# Reshaping a helical minibinder against a Japanese cedar protein

A lone tyrosine, set in a loop beside helices rich in acidic side chains, was the only aromatic residue at the site studied here. The target was a pectinesterase inhibitor domain-containing protein from Cryptomeria japonica, and the 63-residue minibinder met it with two helices.

Target sequence: MASYRSGLLCAIMFLAIHGGWAQTSDTISNACSNALYTHFCVSSLSKASGALEADLTQLSVIAVRLSSEVAKPVSRFIEKLKKRNPNVSALEDCSDLLKDTREQLHDSQSELKQLSNVNFMEYVEDVLTRLSGVETNQDTCLSGLKESNVPATLVSSVKDNTDNLTMLISDTLAVVSTLRQQGHI

Starting binder: MTIKEKQIEQKKKAKEYHKELFPKHLEKLRKARSKKEKSKVRKEFRKVMYKIAKAIAKELFNA

All structures and outcomes were computed rather than measured, with each change judged from the predicted interface. Every round altered the template, meaning the best binder design so far.

## 1. Lys54→Arg and Asn62→Phe

Toward the end of helix 2, Lys54 rested on target Thr129 and Asn62 on target Glu125. With both replaced, the design was predicted to bind better and became the template. Arg54 kept the same partner, while Phe62 spread across target Glu125, Leu128 and Arg180. The ring's larger nonpolar surface may have helped, though neither substitution was tested alone.

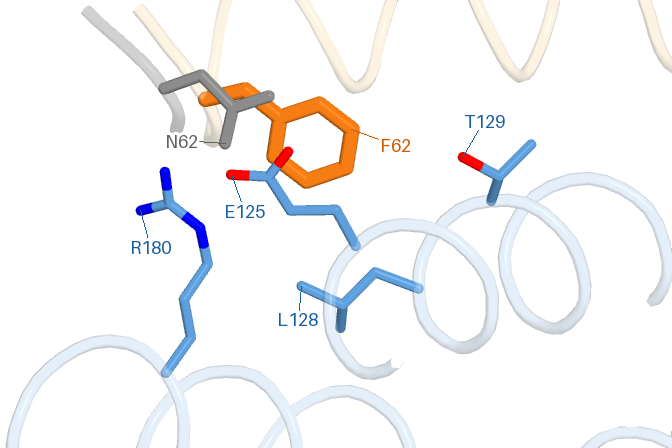
Asn62→Phe, with the old side chain gray, the new one orange, and target Glu125, Leu128 and Arg180 blue. Dashes in these pictures mark polar contacts in a single prediction; the text follows the consensus of the predictions, so the two can differ.

## 2. Lys38→Arg

Lys38, in helix 2, had no stable partner on the target. The arginine variant was predicted to bind better and was carried forward. Arg38 found no stable partner either, so its own contacts did not explain the gain. Elsewhere, binder Lys4 gained hydrogen bonds to target Ala35 and Thr38, as did binder Arg54 to target Thr129.

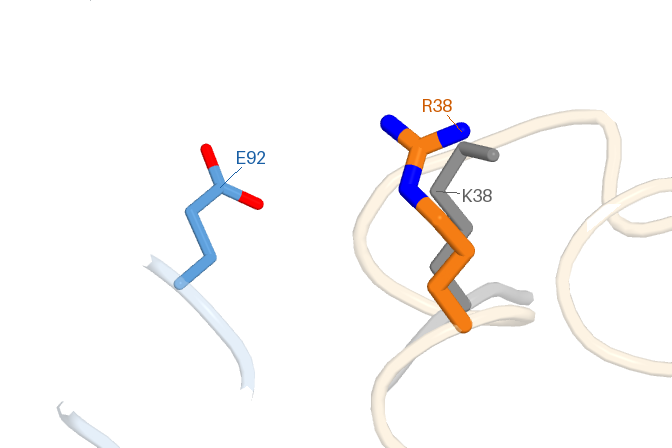
Lys38→Arg, shown with target Glu92.

## 3. Gln7→Ile and Lys11→Phe

In helix 1, Gln7 lay against target Leu36, Leu173 and Ala174, and Lys11 hydrogen-bonded to the target's loop tyrosine, Tyr37. Predicted binding was essentially unchanged, and the template stood. Ile7 lost Leu173, while Phe11 exchanged the hydrogen bond for contact with target Leu36 and Glu135. Gains and losses may have cancelled.

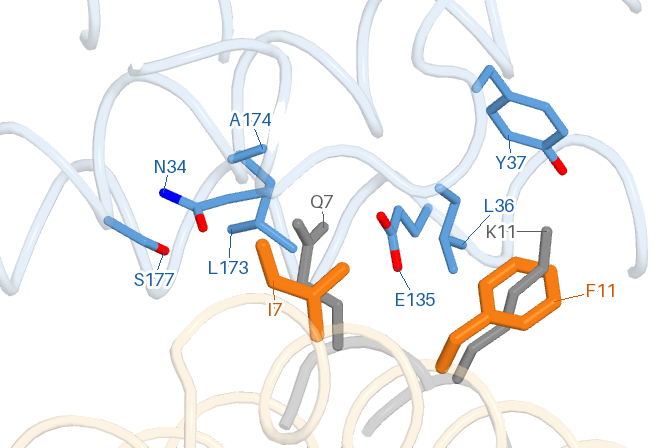
Gln7→Ile and Lys11→Phe, with target Leu36, Tyr37, Glu135 and Ala174.

## 4. Gln7→Ser and Phe62→Trp

Gln7 covered the target's nonpolar patch of Leu36, Leu173 and Ala174, while Phe62 touched target Glu125, Leu128 and Arg180. This pair was predicted to bind worse and was dropped. The short serine made no lasting contact and the bulkier tryptophan lost Leu128, so poorer packing at either position could have been responsible.

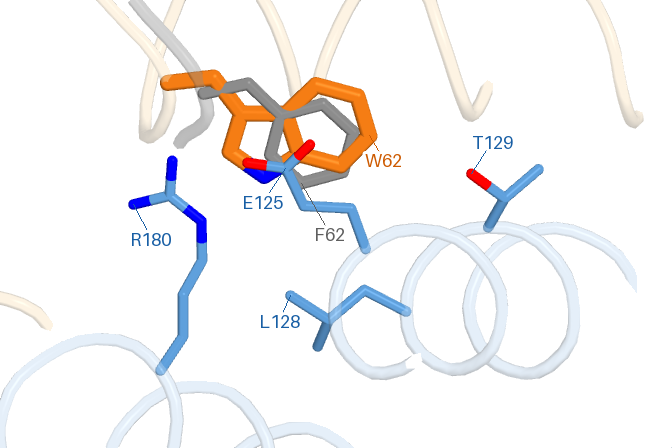
Phe62→Trp beside target Glu125, Leu128 and Arg180.

## 5. His18→Thr and Lys35→Arg

His18, in helix 1, leaned on target Asp139 and hydrogen-bonded to both the backbone and side chain of target Thr140. Lys35, in helix 2, only grazed target Glu92. The variant was rejected, being predicted to bind far worse. Thr18 touched target Ser143 and kept one bond to Thr140, but lost the backbone bond and Asp139; Arg35 held no partner. Threonine was plausibly too short to replace histidine, although the two effects were not separated.

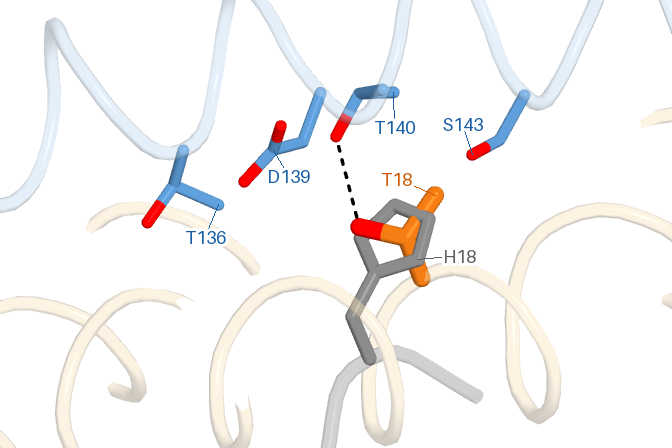
His18→Thr near target Asp139, Thr140 and Ser143.

## 6. His25→Tyr

His25, further along helix 1, made no persistent contact with the target. With tyrosine there, the design was predicted to bind about as well, leaving the template in place. Tyr25 reached target Thr140, but binder His18 already engaged that residue, perhaps leaving little to gain.

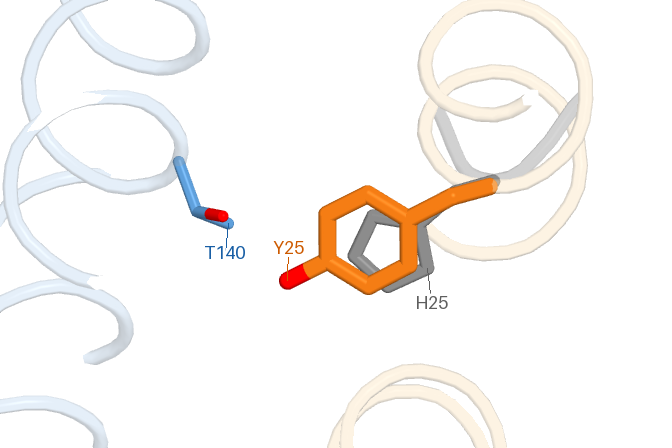
His25→Tyr next to target Thr140.

## 7. Gln7→Phe and Arg42→His

Gln7 sat on the target's nonpolar patch, and Arg42, in helix 2, formed salt bridges with target Asp93 and Asp96. Worse binding was predicted, and neither substitution was kept. Phe7 retained the patch and added target Ser170, whereas His42 reached only Asp93, with a hydrogen bond. Histidine is shorter and mostly neutral, making the lost salt bridges a likely cost.

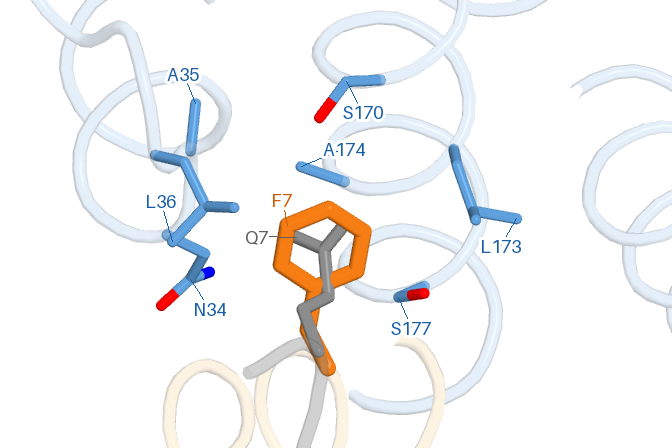
Gln7→Phe among target Leu36, Ser170, Leu173 and Ala174.

## 8. Arg38→Lys and Arg46→Ile

Arg38 still lacked a stable partner, while Arg46, in the middle of helix 2, paired with target Asp96 and Asp100. The result was predicted to bind far worse and was discarded. Lys38 remained unengaged, and Ile46 touched target Leu97 and Asp100 without offering a countercharge. Losing the salt bridges probably mattered, but the favorable substitution of round 2 had also been undone.

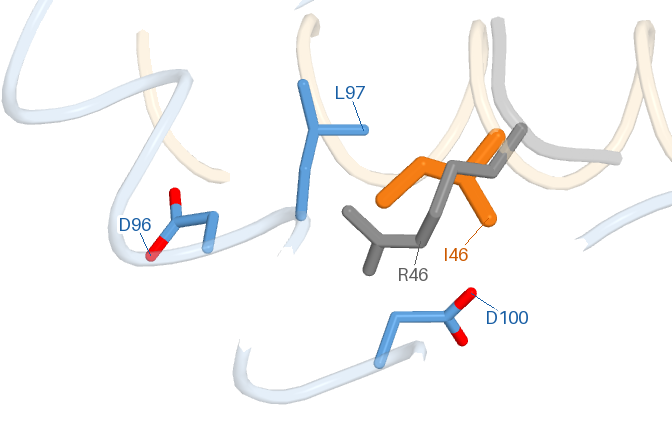
Arg46→Ile with target Asp96, Leu97 and Asp100.

## 9. Ile3→Val and Gln7→Leu

At the start of helix 1, Ile3 contacted target Asn34, Ser177 and Gln181, a turn from Gln7 on the nonpolar patch. The new design was predicted to bind better and took over as template. Val3 kept the same partners, and Leu7 shifted off target Leu36 to lie along Leu173, Ala174 and Ser177. Leucine may have fitted that helical surface better, though distant contacts also changed, including a new salt bridge from binder Arg30 to target Glu147.

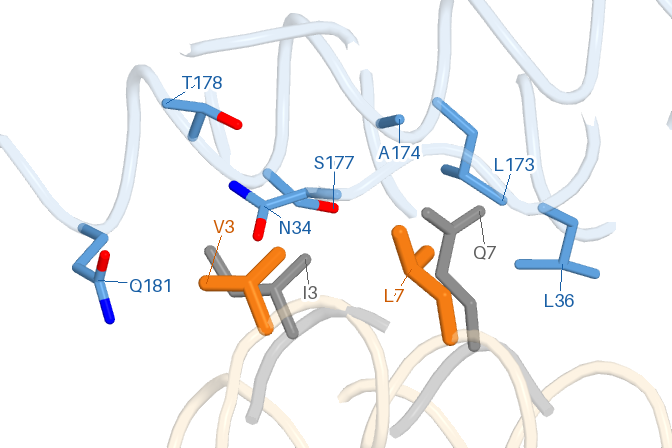
Gln7→Leu and Ile3→Val, with target Asn34, Leu173, Ala174, Ser177 and Gln181.

## 10. Ile8→Met and Arg46→His

Ile8, in helix 1, touched target Leu36, and Arg46 bridged target Asp96 and Asp100. Predicted binding became far worse, so the template was retained. Met8 preserved its contact, but His46 met only target Leu97. As in round 8, the likeliest cause was the removal of positive charge from an acidic surface.

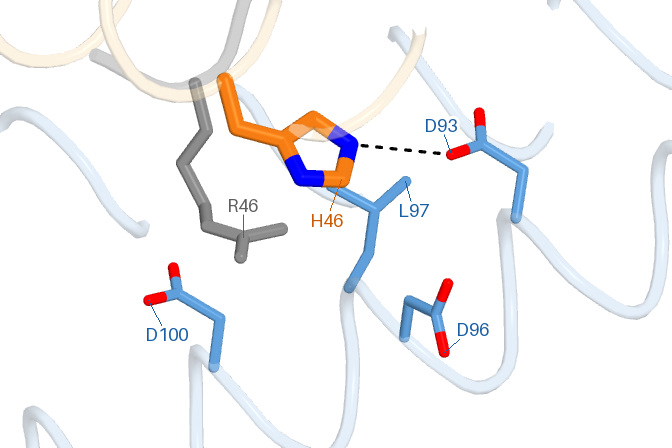
Arg46→His near target Asp96, Leu97 and Asp100.

## 11. Leu29→Tyr and Arg46→Trp

Leu29, late in helix 1, just brushed target Asp93, while Arg46 held its two target aspartates. This design was predicted to bind far worse and was set aside. Tyr29 hydrogen-bonded to target Ser89 and Asp93, and Trp46 lay against target Asp100. Neither bulk nor new hydrogen bonds appeared to compensate for the missing charge. A salt bridge that binder Arg38 had by then formed with Asp93 also disappeared.

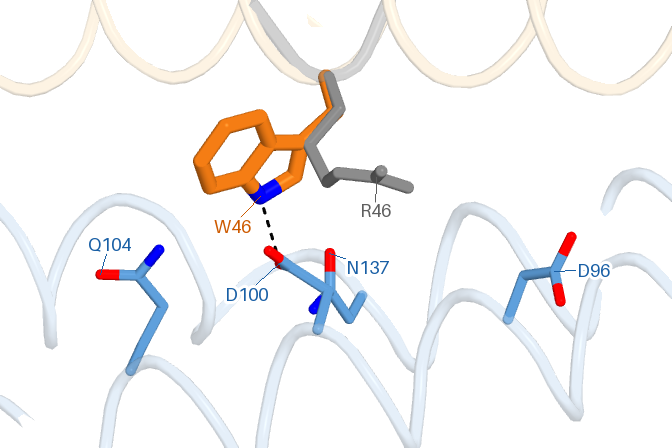
Arg46→Trp with target Asp96, Asp100, Gln104 and Asn137.

## 12. Ala14→Leu and Ala57→Val

Ala14, in helix 1, scarcely reached target Thr136, and Ala57, in helix 2, had no regular partner. Enlarging both gave a design predicted to bind better, which became the template. Leu14 settled on target Ser132 and Thr136, and Val57 on target Leu128, probably filling space the alanines had left empty. Binder Arg54 also gained salt bridges to target Glu125 and Asp126.

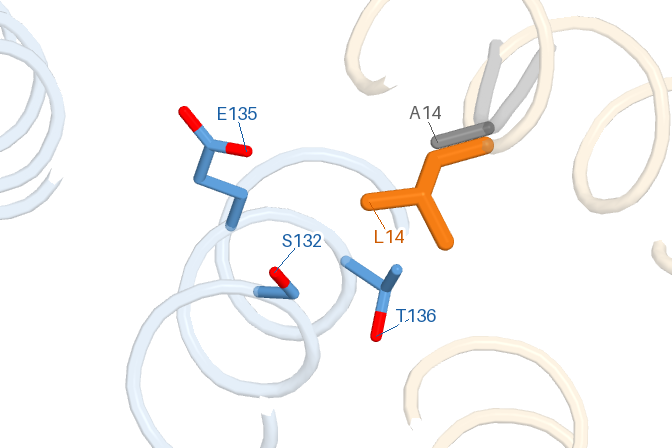
Ala14→Leu beside target Ser132, Glu135 and Thr136.

## 13. Arg38→Leu and Val57→Ala

Arg38 now touched target Ser89 and paired with target Asp93, while Val57 covered target Leu128. The variant was predicted to bind worse and went no further. Neither replacement held a target contact, and binder Arg42 lost its bridge to target Asp96. Lost charge, lost packing or both could account for the decline.

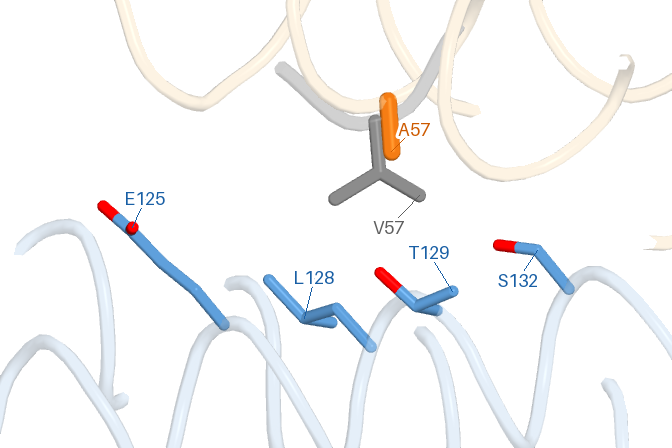
Val57→Ala with target Glu125, Leu128, Thr129 and Ser132.

## 14. Leu7→Asp and Ala53→Glu

Leu7 lay along target Leu173, Ala174 and Ser177, and Ala53, in helix 2, against target Ser132. The prediction showed no clear change in binding, and the template stayed. Asp7 kept only Ala174, whereas Glu53 added target Gly133 and a hydrogen bond to target Thr136. These gains may have offset the reduced packing at position 7.

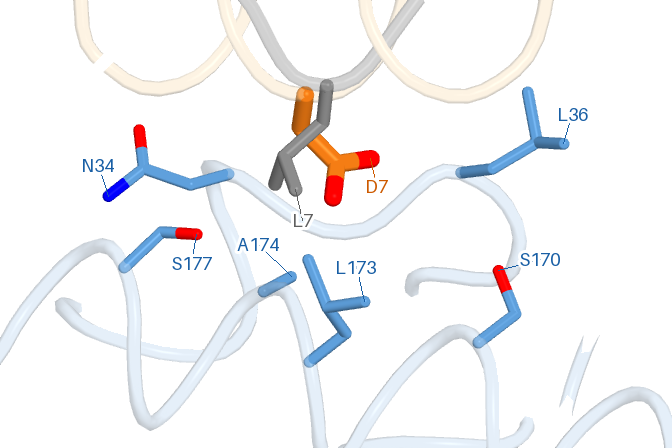
Leu7→Asp near target Leu173, Ala174 and Ser177.

## 15. Lys58→Arg

Lys58, late in helix 2, formed a salt bridge with target Glu125. The arginine version was predicted to bind much as before and was not adopted. It made the same bridge, suggesting that either positive side chain sufficed.

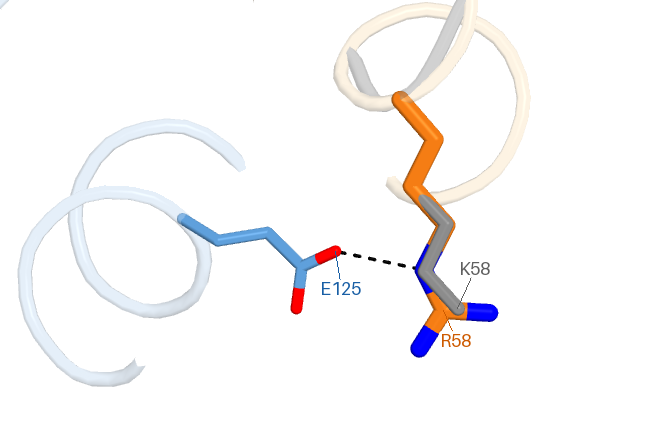
Lys58→Arg beside target Glu125.

## The resulting design and the target's preferences

The best design came from round 12 and was predicted, with a confidently modelled interface, to bind far better than the start. It carried Ile3→Val, Gln7→Leu, Ala14→Leu, Lys38→Arg, Lys54→Arg, Ala57→Val and Asn62→Phe.

Final binder: MTVKEKLIEQKKKLKEYHKELFPKHLEKLRKARSKKERSKVRKEFRKVMYKIARAIVKELFFA

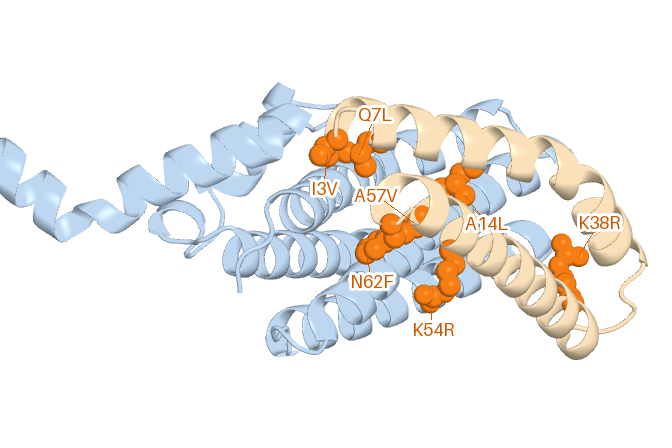
The final complex, with the target pale blue, the binder pale orange and the substituted side chains as orange spheres.

The predictions favored positive charge along binder helix 2: arginines at 38, 42 and 46 facing target Asp93, Asp96 and Asp100, and basic residues at 54 and 58 facing target Glu125. They also favored nonpolar packing, with binder Leu14 on target Ser132 and Thr136, and binder Val57 and Phe62 around target Leu128. Between the ends of helix 1, His18 supplied hydrogen bonds to target Thr140. Binder Val3 and Leu7 were favored together, although position 7 showed no strict need for a hydrophobic residue.

The changes to avoid were inferred from paired substitutions. Every design lacking binder Arg46 was predicted to bind far worse, as was the one lacking His18, and smaller losses accompanied histidine at 42, serine at 7 with tryptophan at 62, and leucine at 38 with alanine at 57. Overall, the predictions favored filling gaps with nonpolar side chains while preserving the central salt bridges and hydrogen bonds.